# A minibinder against a KilA-N domain protein

The target was a KilA-N domain-containing protein from Halopseudomonas: MTNTNIITRDYNGNVFHFREDGYFNMTKATKAFGKQLINFWSNVSTTEYILELAAAVDTHWNPNVFSNRLERVQAARSLLTNSFQGRAGGTWGHPKLAVFFARWLDIKFAVFCDMVIDDILNKKAELTITKPEESAVMASL

The starting design was a 91-residue minibinder: DEEESEEEARLLRRAKRRARYAEKLYKEMMNEPLSKEEFEEKFREFEKIRRRLEEMEDQLSDNSEFLTLAEKFALYPNETRLKFEKLFPGQ

Computed backbone of the complex, before any changes:
């Protein structure tokens, strides 16, 4: 399990939560836009998208091992989200699901989320290879 | 406080009872040889429960047990509609 540090970003007066691996708190975002997460999951387009995304992100994905479509969709959702209990909990979505989900909320917000996630993942990659003095230069930009 | 916690517990118990009935309706729609009218009646009952659970999300959105339940239940309407279209094409 990767680290669980929470990264926060402001958008239009609301605080949104990201992880260092690019996962995004879908539950809190849904509340901020006055929508209900149950309605996102109820959309046919959502279930079609996550089935395709599961196949794209997991090279071992095999939809034929499931007895029915519901089981396939449930497995795809489990692959692409993490759900945690407690005050800091909720459903956290894979970076590539998060952008699709954000479009359902608001298109400008989706662009914002895409840029934040990209920044998080690029900064993590740079820190993995970059020496301390180079990191200081990068932080000043 | 204690009174809000007891109200949350009551709401969660109601959500669980509704979800169990919704699951029963779902299994009947998916597995039993229903007429179009019987299917539509069960789907209307199912949708009524979905609306009630949707209303409860505003009160239970921070409750992790409810979130797990709601996420499971949220997938059923899509599967039910797909089944209906397969059984009764052209409506």
């Amino acid at each position: 399990m990767t680290n669980t540090n929470i990264i926060t970003r402001d958008y239009n007066g609301n605080v949104f939560h990201f992880r260092e691996d690019g996962y995004f708190n879908m539950t809190k975002a849904t509340k901020a836009f006055g929508k209900q997460l149950i309605n996102f999951w109820s959309n046919v387009s959502t279930t079609e998208y996550i089935l395709e995304l599961a196949a794209a992100v997991d090279t071992h994905w095999n939809p034929n091992v499931f007895s029915n479509r519901l089981e396939r969709v449930q497995a795809a959702r489990s692959l692409l989200t993490n759900s945690f209990q407690g005050r800091a909990g909720g459903t956290w979505g894979h970076p590539k699901l998060a952008v699709f989900f954000a479009r359902w909320l608001d298109i400008k917000f989706a662009v914002f989320c895409d840029m934040v996630i990209d920044d998080i993942l690029n900064k993590k990659a740079e820190l993995t290879i970059t020496k301390p003095e180079e990191s200081a230069v990068m932080a000043s930009l | 406080d204690e009174e809000e916690s007891e109200e949350e517990a009551r709401l969660l118990r109601r959500a669980k009872r509704r979800a169990r009935y919704a699951e029963k309706l779902y299994k009947e729609m998916m597995n039993e040889p229903l007429s179009k009218e019987e299917f539509e009646e069960k789907f209307r009952e199912f949708e009524k429960i979905r609306r009630r659970l949707e209303e409860m999300e505003d009160q239970l959105s921070d409750n992790s047990e409810f979130l797990t339940l709601a996420e499971k239940f949220a997938l059923y309407p899509n599967e039910t509609r797909l089944k209906f279209e397969k059984l009764f094409p052209g409506q």

The site spanned the target's helical residues L37 to V44 and R69 to R77, along with neighboring strands and loops. Binder helix 2 lay against target Q36 to N39, helix 3 ran past target W41 and L70, and the loop between them approached target K31. All structures and binding changes described here came from computation, and none was observed in an experiment.

Each mutant was made from, and compared with, the best design so far, called the template. Mutations always refer to the binder.

## The middle of helix 3 and the N-terminus

The first mutant combined L67->I and L75->I, both in helix 3, and predicted affinity fell. Binder L67 had only grazed target G90, whereas L75 had rested against target W41, L70, V73, Q74 and R77. The mutant could not be placed reliably, so its contacts were unknown. Isoleucine branches close to the backbone and may have fitted the helix less comfortably, but neither mutation could be blamed individually.

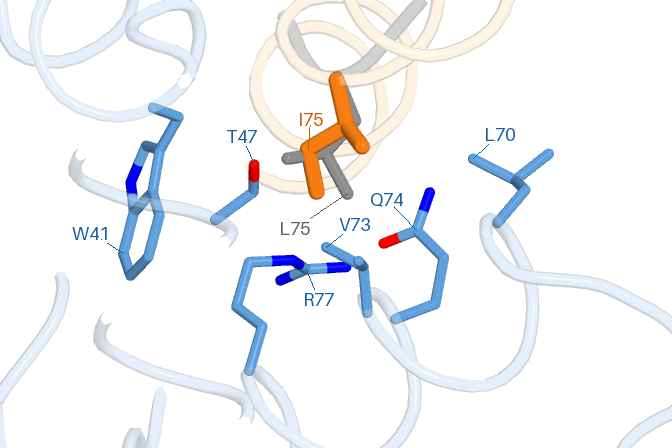
L75->I near target W41, L70, V73, Q74 and R77, with the old side chain in gray, the new one in orange and target residues in blue. These views use one predicted model apiece and draw its polar contacts as dashes; the text follows the consensus of the predictions, so the two can differ.

With L75->A, predicted affinity was about unchanged. Alanine only brushed target L70 and V73, and binder A74 lost its packing on target I38. Meanwhile, binder E71 gained a salt bridge to target R77, and binder K72 a backbone hydrogen bond to target Q74. These gains may have offset the losses, or the leucine may have contributed less than its contacts suggested. The template kept L75.

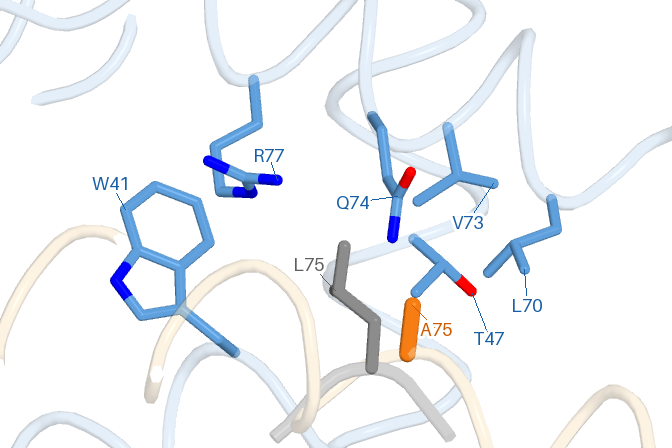
L75->A beside target W41, L70, V73, Q74 and R77.

D1->S, at the N-terminus, made no appreciable difference to predicted affinity and was not kept. Neither side chain made lasting contact with the target, so the lost charge presumably had little to act on.

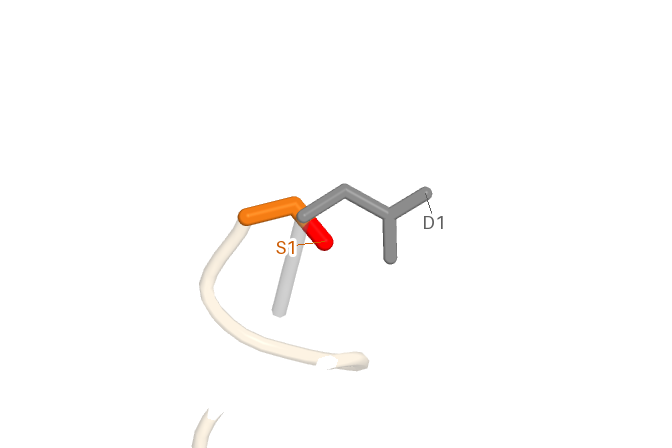
D1->S, with the old binder overlaid on the new pose and no target residue close enough to draw.

P77->F raised predicted affinity sharply. The proline, in helix 3, had made no stable contact, and phenylalanine only skimmed target S42. Elsewhere, binder L53 gained packing on target I38, A74 shifted from target I38 to S42, and L75 left target W41. Binder E71 exchanged its backbone hydrogen bond to target R77 for a salt bridge. Proline lacks the amide hydrogen that helical bonding requires, so the benefit plausibly came from a better-formed helix more than from the ring's own contact. This mutant became the template.

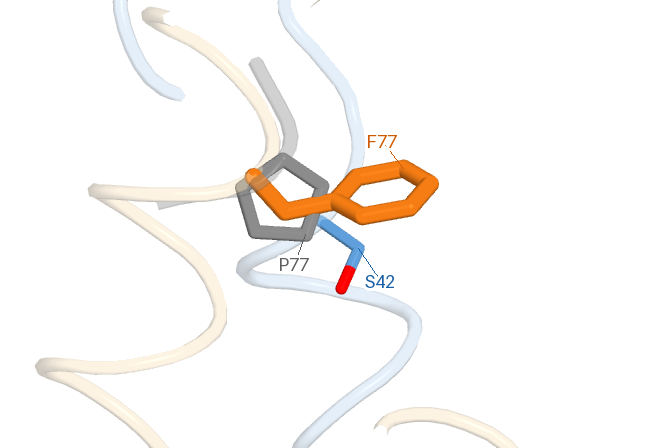
P77->F next to target S42.

When L75->K was paired with F77->N, predicted affinity fell steeply. Binder L75 had lain against target V73 and Q74, and F77 near target S42, but the mutant yielded no trustworthy pose. Lysine may have put a charge into a partly hydrophobic patch near target R77, and asparagine is a poor helix former. Either could have contributed.

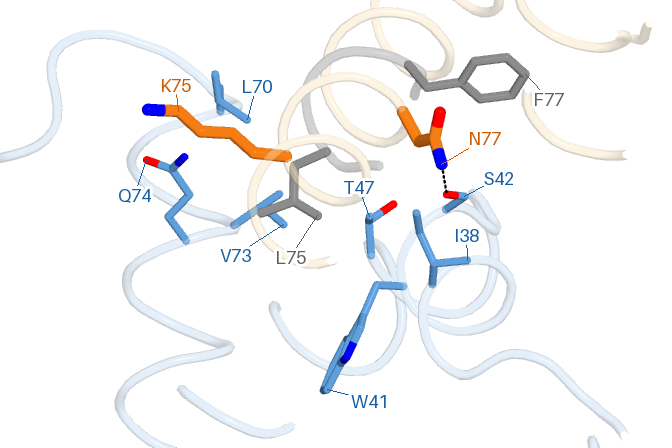
L75->K and F77->N, with target I38, W41, S42, L70, V73 and Q74.

Predicted affinity held steady after E71->M, and the template stayed as it was. The glutamate had hydrogen-bonded to target W41 and T91, formed the salt bridge with target R77, and packed against W41 and R77. Methionine preserved only the packing. Polar groups must shed water to pair at an interface, which may explain why those bonds were worth little on balance.

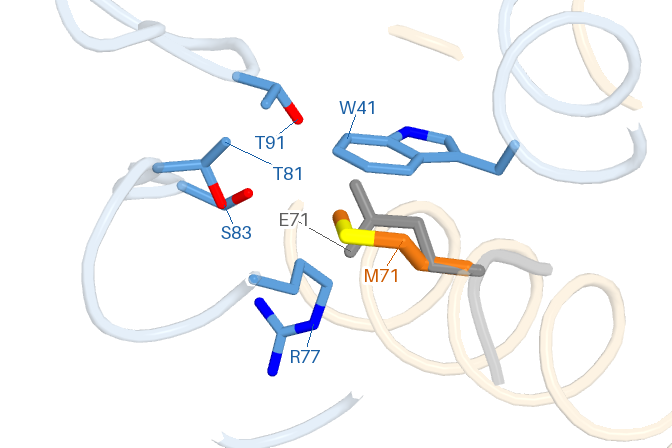
E71->M among target W41, R77, T81, S83 and T91.

## Helix 2, the connecting loop and the end of helix 3

L53->W, in helix 2, lowered predicted affinity. Both side chains packed on target I38, but with tryptophan present, binder E54 moved its packing from target I38 to N39. In helix 3, binder A74 lost target S42, while F77 settled against it and L75 reached target L70. The bulky ring may have disturbed the fit around I38, although the contacts showed no clear cause.

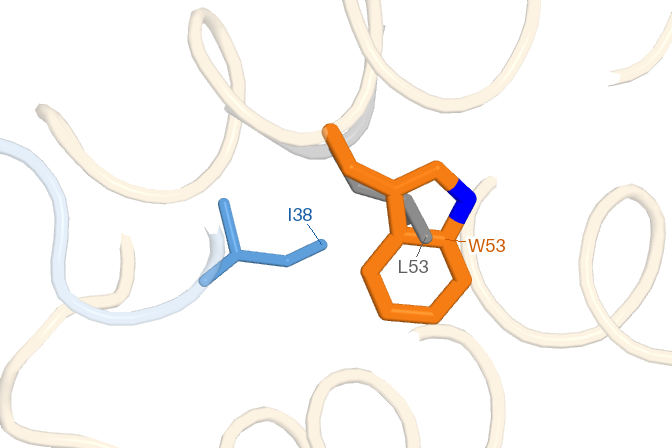
L53->W against target I38.

The loop mutation S61->G left predicted affinity essentially level and was not carried forward. Serine had hydrogen-bonded to target K31, whereas glycine made only glancing contact with target T27 and K31. That bond was apparently dispensable, perhaps because water could replace it.

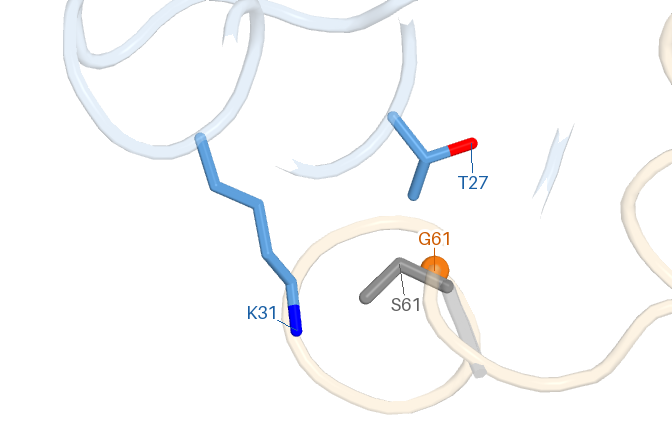
S61->G near target T27 and K31.

A large fall in predicted affinity followed R81->L together with L82->D, both in helix 3. Binder R81 had lightly touched target S42 and V44, and its replacement packed on V44. Binder L82 had lain against target V44 and R69, but aspartate held no contact, even with that positive charge nearby. Binder Y26, in helix 1, also lost target L70. The loss of hydrophobic packing at position 82 was a likely cause, though it was not tested alone.

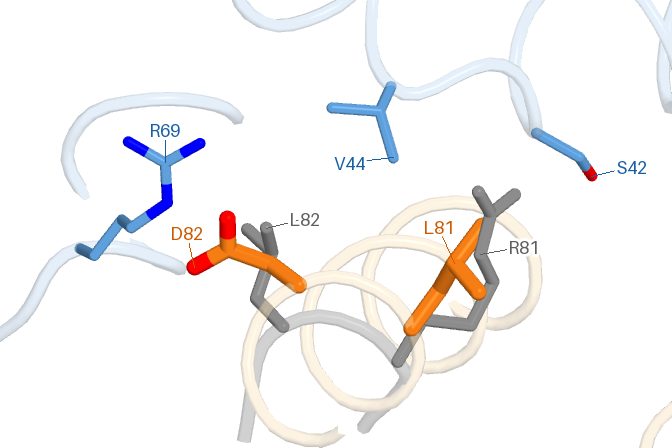
R81->L and L82->D beside target S42, V44 and R69.

For E57->R, in helix 2, predicted affinity dropped a long way. The glutamate had packed on target Q36 and L37 and hydrogen-bonded to the backbone of target L37 and I38. Arginine kept only the Q36 packing. Binder L53 also lost target I38, and E54 lost its hydrogen bond to target N39. A carboxylate can accept hydrogen bonds from backbone amides, whereas arginine's side chain is a donor, so the mutation probably removed an anchor for helix 2.

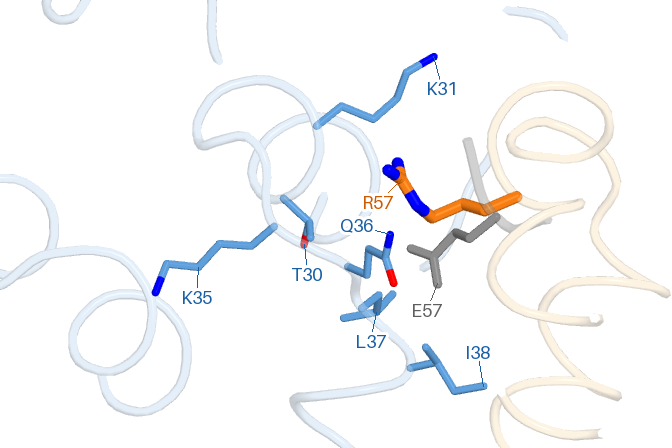
E57->R facing target K31, K35, Q36, L37 and I38.

The next mutant carried R50->Q in helix 2 and D62->F in the loop, and predicted affinity rose. Glutamine retained arginine's hydrogen bond to target N39 and added another to target S42. Binder D62 had hardly reached target K31 and Q85. Phenylalanine nestled between target T27, K28 and K31 and the loop residues G86, R87, G89 and G90, and its backbone hydrogen-bonded to that of G86. Nearby, binder S64 gained a backbone hydrogen bond to target Q85, and L67 packed on target S83.

Glycines and the aliphatic stems of lysine and arginine can make a good seat for an aromatic ring. That made F62 an attractive explanation, but its effect was not separated from that of Q50. Both entered the template.

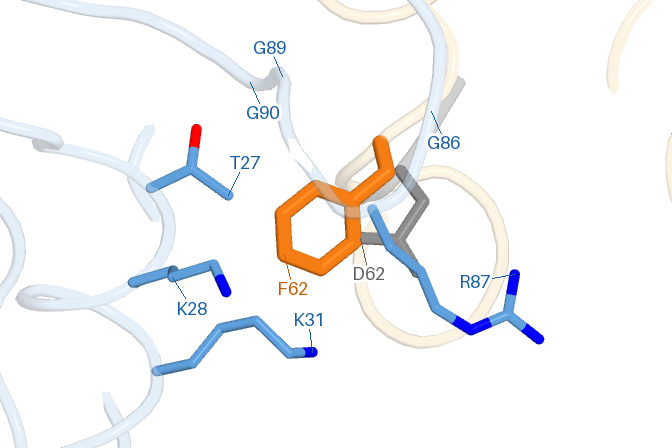
D62->F among target T27, K28, K31, G86, R87, G89 and G90.

## Along helix 3, with a visit to helix 1

Predicted affinity fell when A70->V was combined with F73->L. Both original helix 3 residues had packed on target I38. Valine still did, but the smaller leucine at position 73 made no persistent contact. Binder L53 also lost target I38, Q50 its bond to target N39, and Y26 its packing on target L70. The pair seemed to loosen the hydrophobic cluster around I38, whether through the missing ring, the branched valine or both.

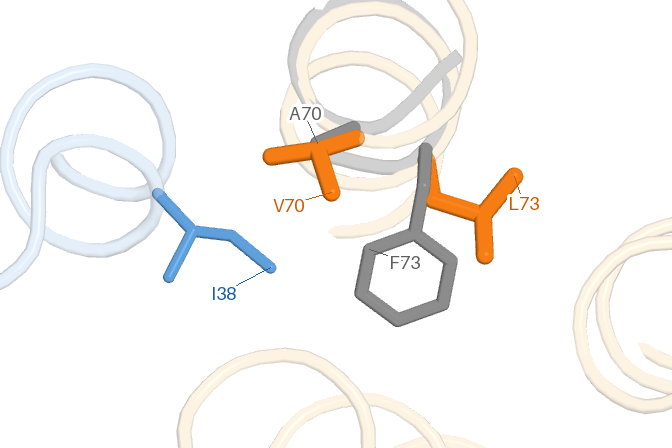
A70->V and F73->L around target I38.

E4->L, in helix 1, had no clear effect on predicted affinity and was set aside. Neither residue engaged the target, so the added hydrophobic surface found no partner there.

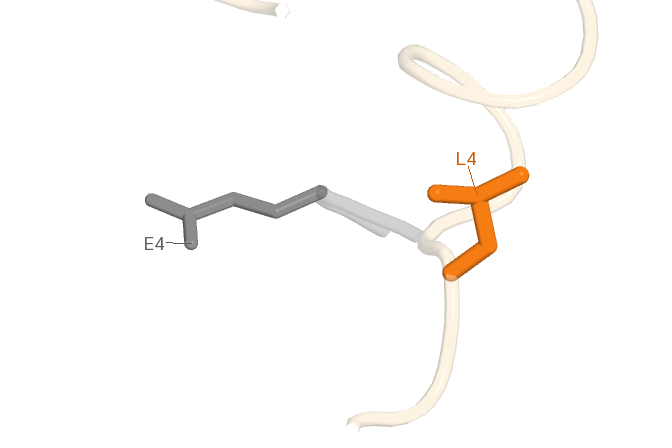
E4->L, with the old binder overlaid on the new pose and no target residue in drawing range.

Back in helix 3, E79->V cut predicted affinity severely. The glutamate had packed on target R69 and L70 and formed a salt bridge with R69. Valine lost all of this, and binder N78 moved its hydrogen bond from the backbone of target W41 to that of S42. The position appeared to need reach, negative charge or both, and valine offered neither.

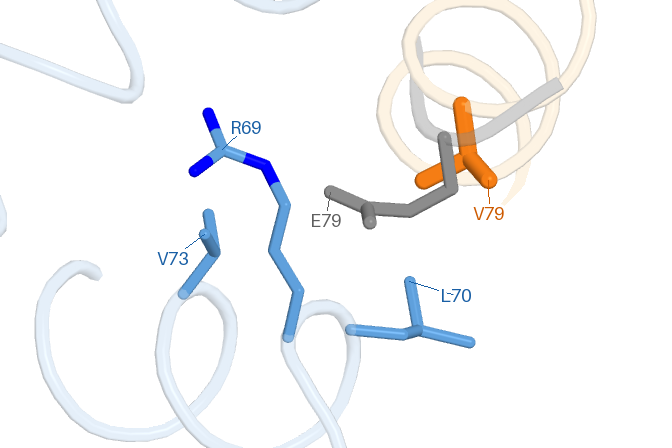
E79->V near target R69, L70 and V73.

At the neighboring position, N78->D also brought a steep fall in predicted affinity. Asparagine had hydrogen-bonded to the backbone of target W41 and packed on target S42, V44 and T47. Aspartate kept V44, hydrogen-bonded to T47 and gained a salt bridge with target R69, but lost the W41 bond. Binder E71 also lost its hydrogen bond to W41 and its packing on target R77. Unlike asparagine, a charged aspartate cannot donate to a backbone carbonyl, and the new salt bridge apparently did not compensate.

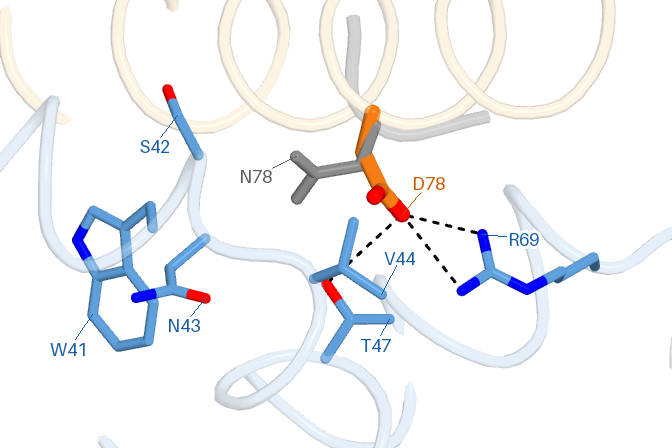
N78->D with target W41, S42, V44, T47 and R69.

With S64->D and L75->V together, predicted affinity fell far below the template's. Binder S64, at the start of helix 3, had packed on target F84 and Q85 and hydrogen-bonded to Q85, while aspartate made no lasting contact. Valine touched target L70 and V73, where leucine had touched V73 and Q74. Binder F62 also lost target K28 and K31. Since alanine had earlier been tolerated at position 75, disruption around S64 was a plausible cause, but valine's branching could also have mattered.

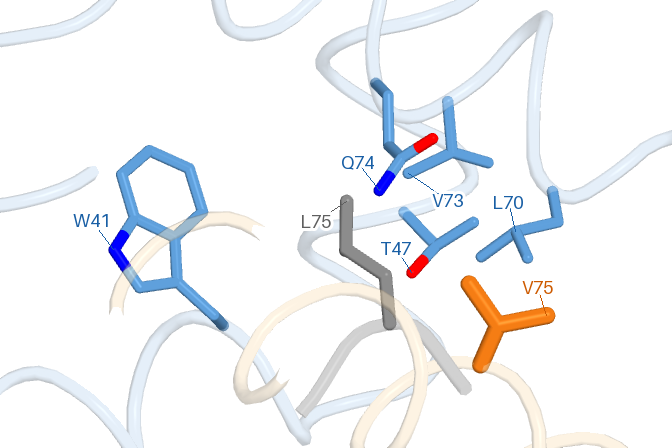
L75->V beside target W41, L70, V73 and Q74.

## The whole interface

The best design carried P77->F, R50->Q and D62->F. Its predicted affinity was far above that of the starting design, and its interface was modelled with confidence.

Its sequence was: DEEESEEEARLLRRAKRRARYAEKLYKEMMNEPLSKEEFEEKFREFEKIQRRLEEMEDQLSFNSEFLTLAEKFALYFNETRLKFEKLFPGQ

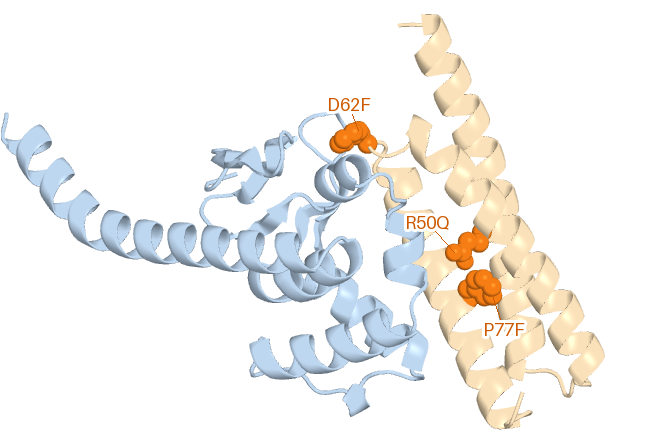
The final complex, with the target in pale blue, the binder in pale orange and the side chains that differ from the start as orange spheres.

The predictions favored three polar anchors on the binder: E57 accepting hydrogen bonds from the backbone of target L37 and I38, N78 bonding to the backbone of target W41, and E79 pairing with target R69. They also favored phenylalanine over proline at position 77, and leucine over tryptophan at 53. Evidence from paired mutations supported an aromatic ring at 62 against the target's glycine-rich loop, glutamine at 50, serine at 64, A70 and F73 around target I38, and leucine at 82 against target V44 and R69.

Binder positions 1, 4, 61 and 71 tolerated the substitutions tried. Position 75 accepted alanine, although every pair that put isoleucine, valine or lysine there lowered predicted affinity. Above all, the predictions argued against proline within helix 3, a reversed charge at 57, a short hydrophobic residue at 79, and trading the backbone hydrogen bond at 78 for a salt bridge.